The starting design is a nanobody whose three binding loops sit against a largely helical, acidic patch on a HEAT repeat domain-containing protein from Cyanobacteriota.

Target sequence: MTIVTSEEIAQFRSKLSNYPEAMKALDVIEDCEGDLEDAAISLAINAGQQPQRENSEWLDALARKCRAVICQKELRQDLLQNSYSSVFRYLIETPLLPKILVAPVLMYVVSQGVNSFCEPLDSKL

Starting nanobody: QLQLVESGGGLVQAGGSMRLSCAASRNIEKVIMGWHRQAPGKQRELVAKIFRGYTYSADSVKGRFTISRDNTKNTVYLQMNSLKVEDTAVYYCAAFVRSENREYWGQGTQVTVSS

Predicted starting complex, target first:
Amino acid sequence: MTIVTSEEIAQFRSKLSNYPEAMKALDVIEDCEGDLEDAAISLAINAGQQPQRENSEWLDALARKCRAVICQKELRQDLLQNSYSSVFRYLIETPLLPKILVAPVLMYVVSQGVNSFCEPLDSKL
Amino acid sequence: QLQLVESGGGLVQAGGSMRLSCAASRNIEKVIMGWHRQAPGKQRELVAKIFRGYTYSADSVKGRFTISRDNTKNTVYLQMNSLKVEDTAVYYCAAFVRSENREYWGQGTQVTVSS
């Protein structure tokens, strides 16, 4: 369970204001009181996701699918500096995630810590 | 364990209305709840689902069926309006508890729409 603060939601709204999909997702995240897993499930239900039931690790699994992209040097550095637009645009344009889930996945990664999230690739031989 | 008991089914004239109920044996606030149906000779299909205040309805029933819930009664409803003969099926209440990674099903209730 990952809970983001109202301040984190406001920061993402400010940085992603040009992306209607992000703004819709942030409304749901706010409605879910910052619970990113509840928000991701709620967004999926509105989009008619069937029949696979999501377990408690679903959001983490989605984030891991995007690790190679997110952890690229430039995108990783952007996230470390609270600059979300480039990585959001990259993820929304790829087939790795449904567009409605990009914002909660990105917020999940930031909340976990970008360096910790990328560490498995840093130690690759 | 989560037990689900459907009620409210029966015989109804085409164009009529009916409300199904699904009583859960425990709190459903954090549970994904839904209604599925299975007509004779067909595969079970999703009709509607609800989580928190967010809902989905299949295209075949959109605008006619409404899913809702009352957390104080641990009950989920399916309000079915403008019923068609094609809506004749056994309707099943379903729950997915993501913390357990498990789904639960009721025994089903028959809905028969006569012309």
């Amino acid at each position: 369970m990952t809970i983001v603060t109202s301040e984190e939601i406001a920061q993402f709204r400010s940085k992603l204001s040009n992306y209607p999909e992000a703004m819709k997702a942030l409304d749901v995240i706010e409605d879910c009181e910052g619970d990113l897993e509840d928000a991701a499930i709620s967004l999926a239900i509105n989009a008619g996701q069937q029949p696979q039931r999501e377990n408690s690790e679903w959001l983490d699994a989605l984030a891991r699918k995007c690790r190679a992209v997110i952890c690229q040097k430039e995108l990783r550095q952007d996230l470390l500096q609270n600059s979300y637009s480039s990585v959001f645009r990259y993820l929304i344009e790829t087939p790795l995630l449904p567009k409605i889930l990009v914002a909660p996945v990105l917020m999940y990664v930031v909340s976990q810590g970008v360096n910790s999230f990328c560490e498995p690739l840093d130690s690759k031989l | 364990q989560l037990q689900l008991v459907e009620s409210g089914g029966g015989l109804v004239q085409a164009g009529g209305s009916m409300r199904l109920s699904c009583a859960a044996s425990r709190n459903i606030e954090k549970v994904i709840m839904g209604w599925h149906r299975q007509a004779p000779g067909k595969q079970r299909e999703l009709v509607a689902k609800i989580f928190r205040g967010y809902t989905y309805s299949a295209d075949s029933v959109k605008g006619r069926f409404t899913i809702s819930r009352d957390n104080t009664k641990n009950t989920v409803y399916l309000q079915m309006n403008s019923l068609k003969v094609e809506d004749t099926a056994v309707y099943y209440c379903a729950a997915f508890v993501r913390s357990e990674n498990r789904e639960y099903w009721g025994q089903g209730t028959q809905v028969t729409v006569s012309s």

Numbering runs sequentially along each chain, without an antibody scheme. Every complex here is a computed model, and every outcome a prediction rather than a measurement.

K30 in CDR1, R52 in CDR2 and R98 in CDR3 form salt bridges to an acidic cluster centered on target D38. The binder's I32 and F51 cover target I41 and I45, while its K49 and Y56 also lean on that I45. Binder Y54 lies against target V28, S42 and N46 and hydrogen-bonds to target D31. Each variant is built on and compared with the incumbent, the best design so far.

V31M + M33I + G53K ranks about level with the start, which stays the incumbent. Binder positions 31 and 33 make no lasting contact before or after. K53 gains a salt bridge to target D31, perhaps offset by K49 losing its hydrogen bond to the backbone of target Q49.

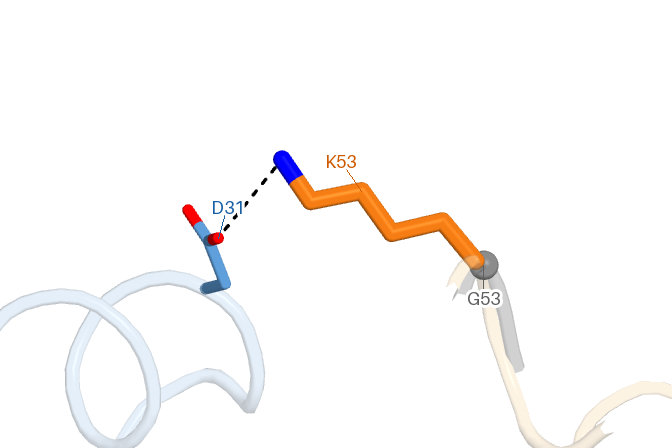
G53K is shown beside target D31, with the old side chain gray, the new one orange and the target blue. These views use one predicted model apiece and draw its polar contacts as dashes; the discussion ignores those that don't recur across predictions.

E29K + K49L is predicted to bind more tightly and becomes the incumbent. Previously unengaged, position 29 now forms a salt bridge with target E33, as does binder R52. L49 gives up lysine's contacts and only grazes target Q50 and P51. Reversing a negative charge near an acidic surface seems the likelier benefit, though neither replacement is tested alone.

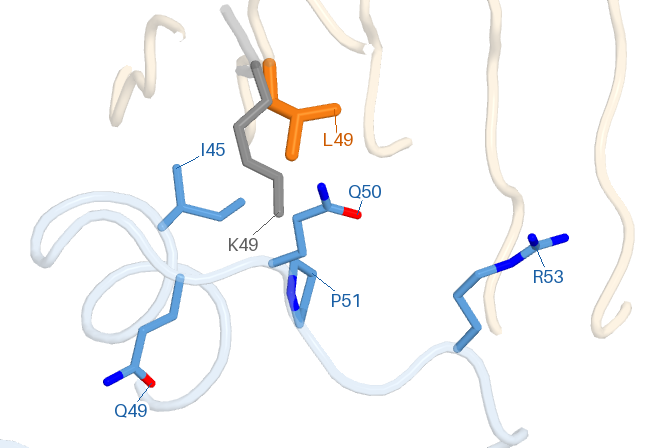
K49L is shown with target I45, Q49, Q50 and P51.

R52Q + F96M ranks lower. Neutral Q52 cannot keep the salt bridges to target E33 and D38, and M96 loses phenylalanine's contact with target R53, which also parts from binder E103. Either set of losses could account for the drop.

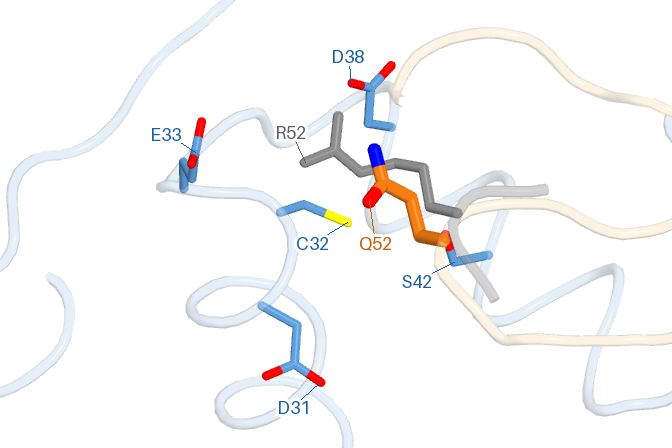
R52Q appears with target C32, E33, D38 and S42.

L49K + R52Y scores above the incumbent and takes its place. The restored K49 rests on target I45 and hydrogen-bonds to target Q50. Y52 still lies against target C32 and D38, exchanging arginine's salt bridges for a hydrogen bond to that aspartate. A positive charge is apparently dispensable here when a polar aromatic fills the space.

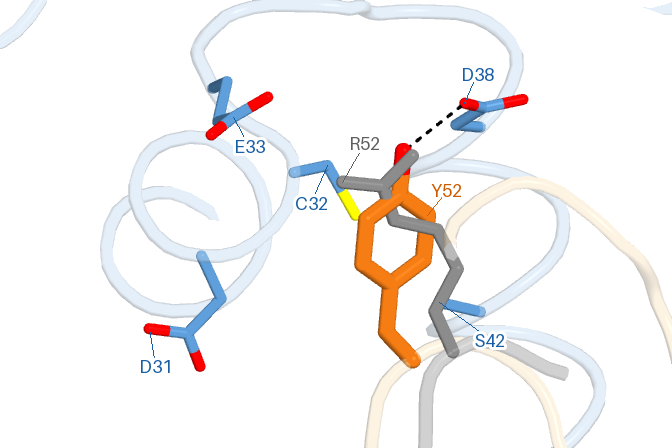
R52Y appears with target C32, E33 and D38.

K30Y + I32W is expected to reduce affinity sharply. The binder cannot be placed reliably, so there are no new contacts to read. Plausibly, removing the charge that paired with target D35 and D38 is costly, or tryptophan is too bulky beside target I41 and I45.

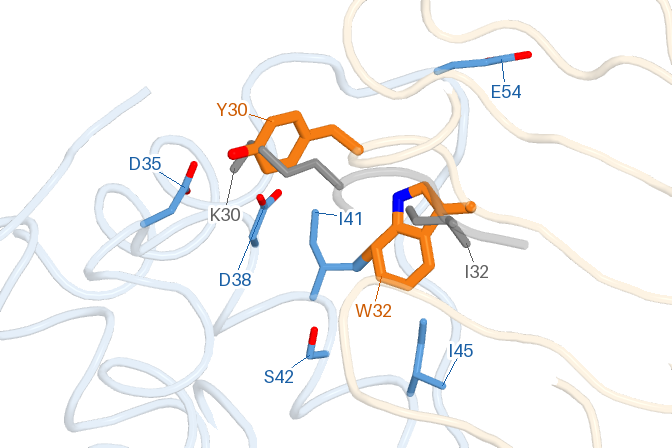
K30Y + I32W is drawn with target D35, D38, I41 and I45.

K30V + I32L scores below the incumbent. V30 merely brushes target D38, with lysine's salt bridges gone, and L32 stays as marginal as the isoleucine it replaces. The lost charge pairing is the likelier cause.

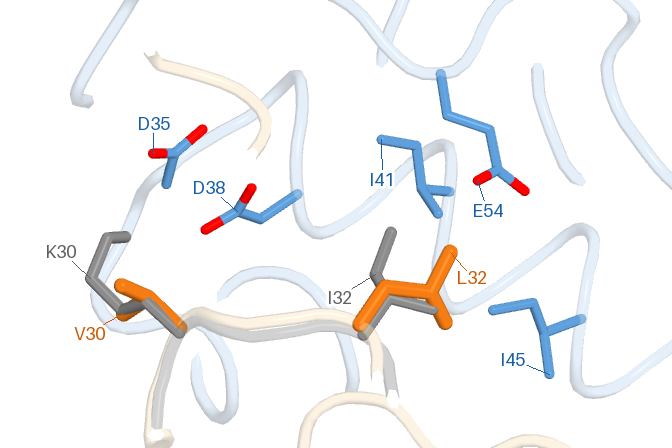
K30V + I32L is drawn with target D35, D38, I41 and I45.

F51L + T55A leaves predicted binding essentially unchanged and is not kept. L51 holds target D38 and I41 but releases target S42 and I45, while binder I32 settles onto target I41, possibly compensating. A55, like threonine, only skims the surface.

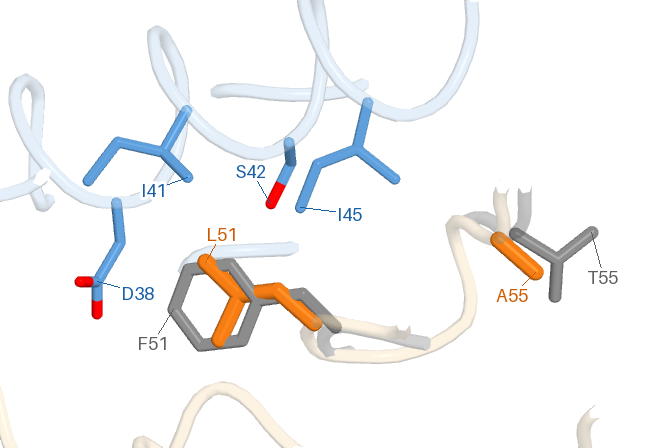
F51L + T55A is shown with target D38, I41, S42 and I45.

With Y54D + T55H, the design ranks far lower. D54 hydrogen-bonds to target S42 and N46 but no longer reaches target V28 or D31, and H55 remains peripheral. New hydrogen bonds apparently cannot repay losing the ring and bringing a carboxylate to an acidic surface.

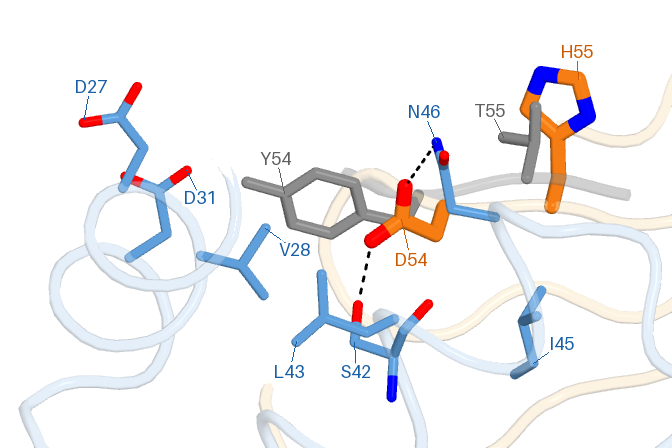
Y54D + T55H appears with target V28, D31, S42 and N46.

K49N + Y54F + R98K is predicted to bind much more weakly. N49 trades target I45 and Q50 for target P51. F54 lacks the hydroxyl that bonded to target D31, and K98 keeps the salt bridge to target D38 but loses the one to target D35. Chemically modest replacements can thus remove several polar contacts together, although their separate costs are unknown.

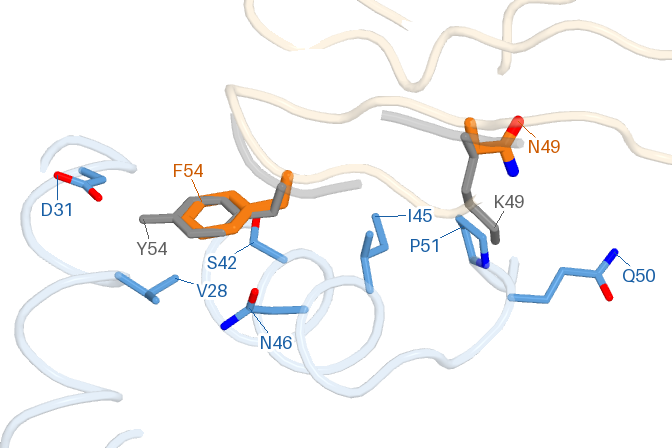
Y54F and K49N are drawn with target D31, I45, Q50 and P51.

Y54A + R98A ranks lower. A54 still touches the target helix but loses target V28 and D31, while A98 exchanges its salt bridges for contact with target E54. The contacts do not clearly explain why these truncations cost less than the preceding variant, though a new backbone hydrogen bond between binder T55 and target N46 may help.

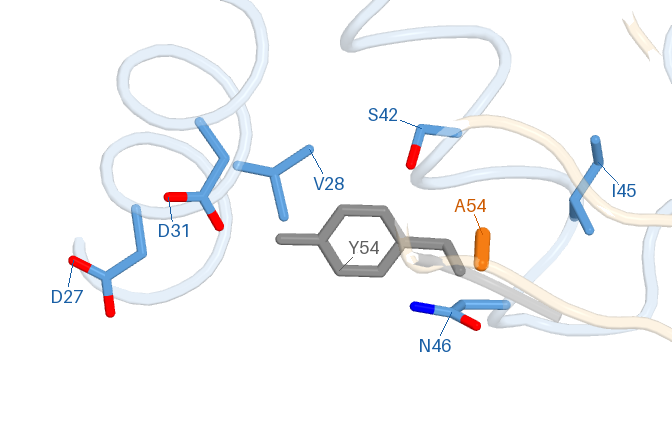
Y54A is shown with target V28, D31, S42 and N46.

Weaker binding is predicted for K49Y + F51L. Y49 lies against target Q50 and P51, without lysine's hydrogen bond or its contact with target I45, and L51 again covers less of the helix. Since F51L was tolerated alongside T55A, suspicion falls mainly on K49Y.

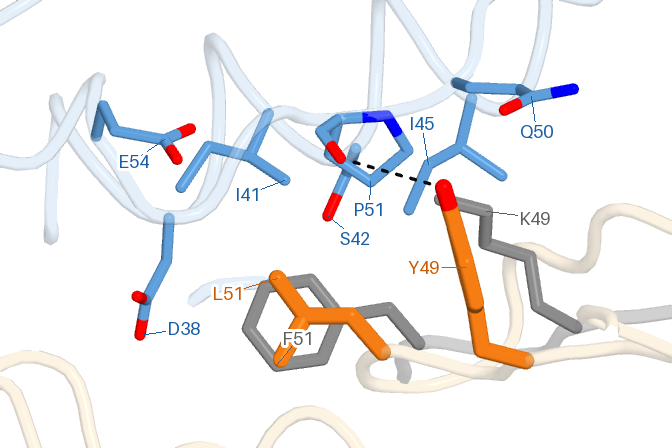
K49Y + F51L appears with target I41, I45, Q50 and P51.

M33F + F51H + Y56H is expected to enhance affinity, and all three replacements are carried forward. H51 keeps a ring against target D38, I41 and I45 while adding hydrogen bonding to target S42, a plausible fit for a surface both greasy and polar. H56 touches target I45 as well as G48, and binder I32 regains target I41. F33 makes no consistent contact, but an indirect contribution cannot be excluded.

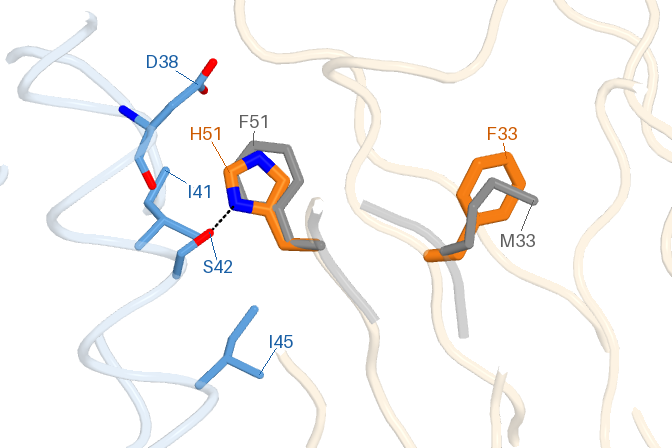
F51H and M33F are shown with target D38, I41, S42 and I45.

K30R + Y52T + Y54R scores far below the new incumbent. No trustworthy arrangement of the complex emerges, so the cause is uncertain. Removing both tyrosines, which had hydrogen-bonded to target D38 and D31, may matter most, and extra positive charge does not rescue the variant.

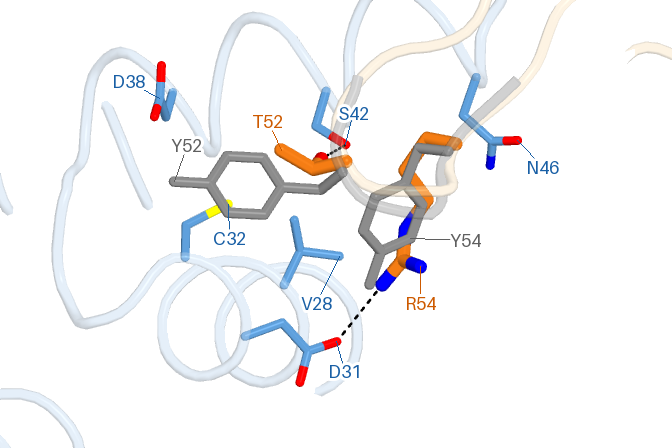
Y54R and Y52T are drawn with target V28, D31, C32 and D38.

K29G + H51F + H56Y is predicted to bind more weakly. G29 loses the salt bridge to target E33, F51 loses the hydrogen bonding to target S42, and both restored rings slip off target I45. This is consistent with a role for K29 and the histidines, without separating them.

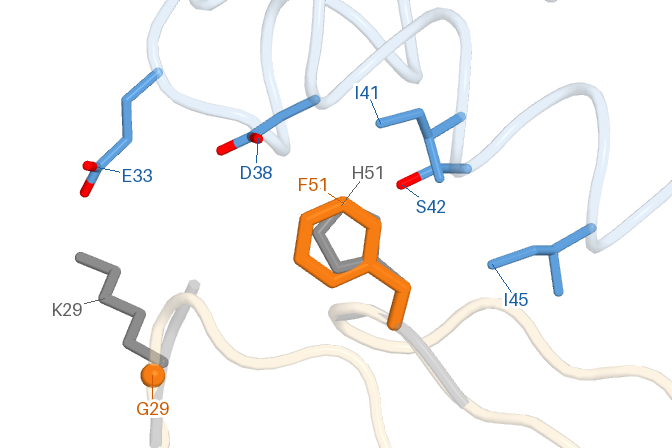
H51F and K29G appear with target E33, S42 and I45.

H56T + R98Y ranks far lower. T56 retains target I45 but not G48. Y98 lies against target E37 and I41 and hydrogen-bonds to target D38, yet cannot form arginine's salt bridges. Binder K49 and F96 also lose target E54, and new contacts with target R53 apparently fail to compensate.

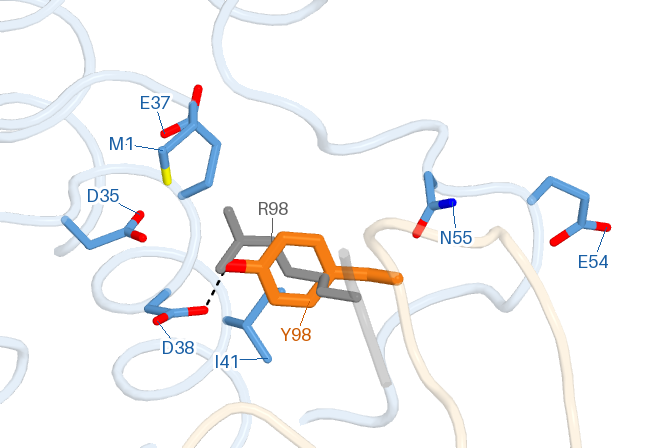
R98Y is shown with target D35, E37, D38 and I41.

A large fall in affinity is expected for H51F + Y52R + H56Y. R52 forms salt bridges to target E33 and D38, and Y56 keeps histidine's contacts, but F51 loses the hydrogen bonding to target S42. Elsewhere, binder K49 and R98 lose salt bridges to target E54 and D35, respectively. The local gain seems outweighed by losses across the interface.

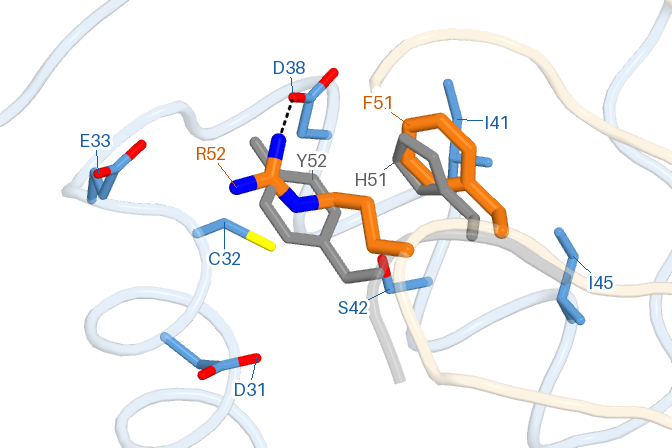
H51F and Y52R are drawn with target C32, E33, D38 and S42.

K29E + Y52R + T55F scores far below the incumbent. E29 no longer pairs with target E33 and may repel it. R52 forms a salt bridge with target D38, but binder K30 loses its own to target D35 and D38, and position 55 remains peripheral. Disrupted charge pairing around CDR1 is a reasonable, unproven explanation.

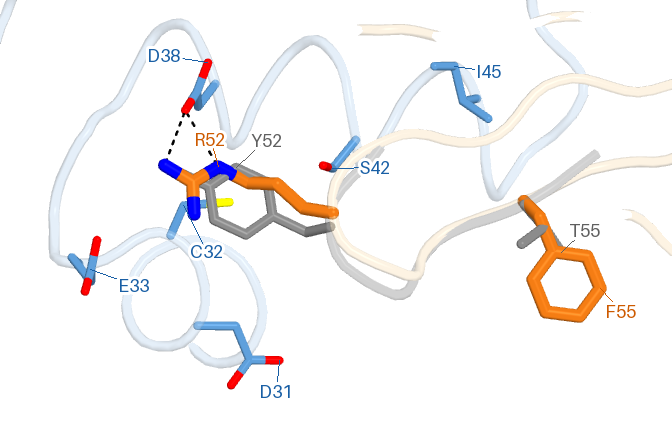
Y52R and T55F appear with target C32, E33, D38 and I45.

The best design overall carries E29K + M33F + F51H + R52Y + Y56H. It ranks far higher than the start, and its interface is modeled with confidence.

Final nanobody: QLQLVESGGGLVQAGGSMRLSCAASRNIKKVIFGWHRQAPGKQRELVAKIHYGYTHSADSVKGRFTISRDNTKNTVYLQMNSLKVEDTAVYYCAAFVRSENREYWGQGTQVTVSS

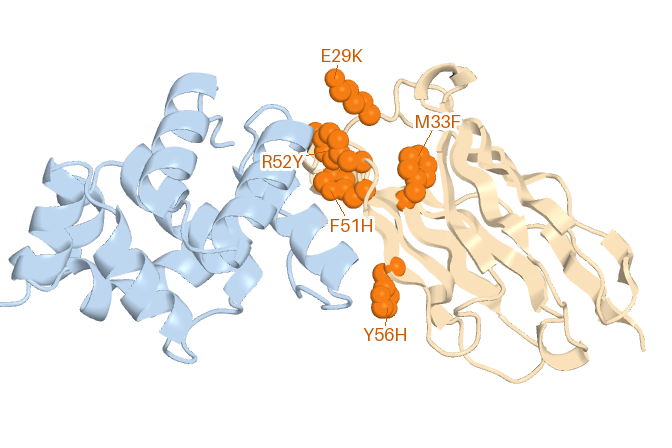
The whole final complex shows the target in pale blue, the binder in pale orange and the side chains that differ from the start as orange spheres.

Against this target, the predictions favor positive charge at particular binder positions: K29 facing target E33, K30 and R98 facing target D35 and D38, and K49 near target E54. Along the helix, they favor rings that can also hydrogen-bond, with H51 at target S42, Y52 at target D38 and Y54 at target D31. Binder I32 and H56 help cover target I41 and I45, while binder positions 31, 33 and 55 offer little direct contact.

Because the replacements came in groups, the combination is better supported than any single assignment. The predictions disfavor variants that neutralize positions 30 or 98, put an acid at 29 or 54, otherwise replace Y54, or bring a bulky aromatic to 32 or 49. They also discourage adding arginine simply because the target is acidic: at 52 and 54, the higher-ranking designs carry tyrosine.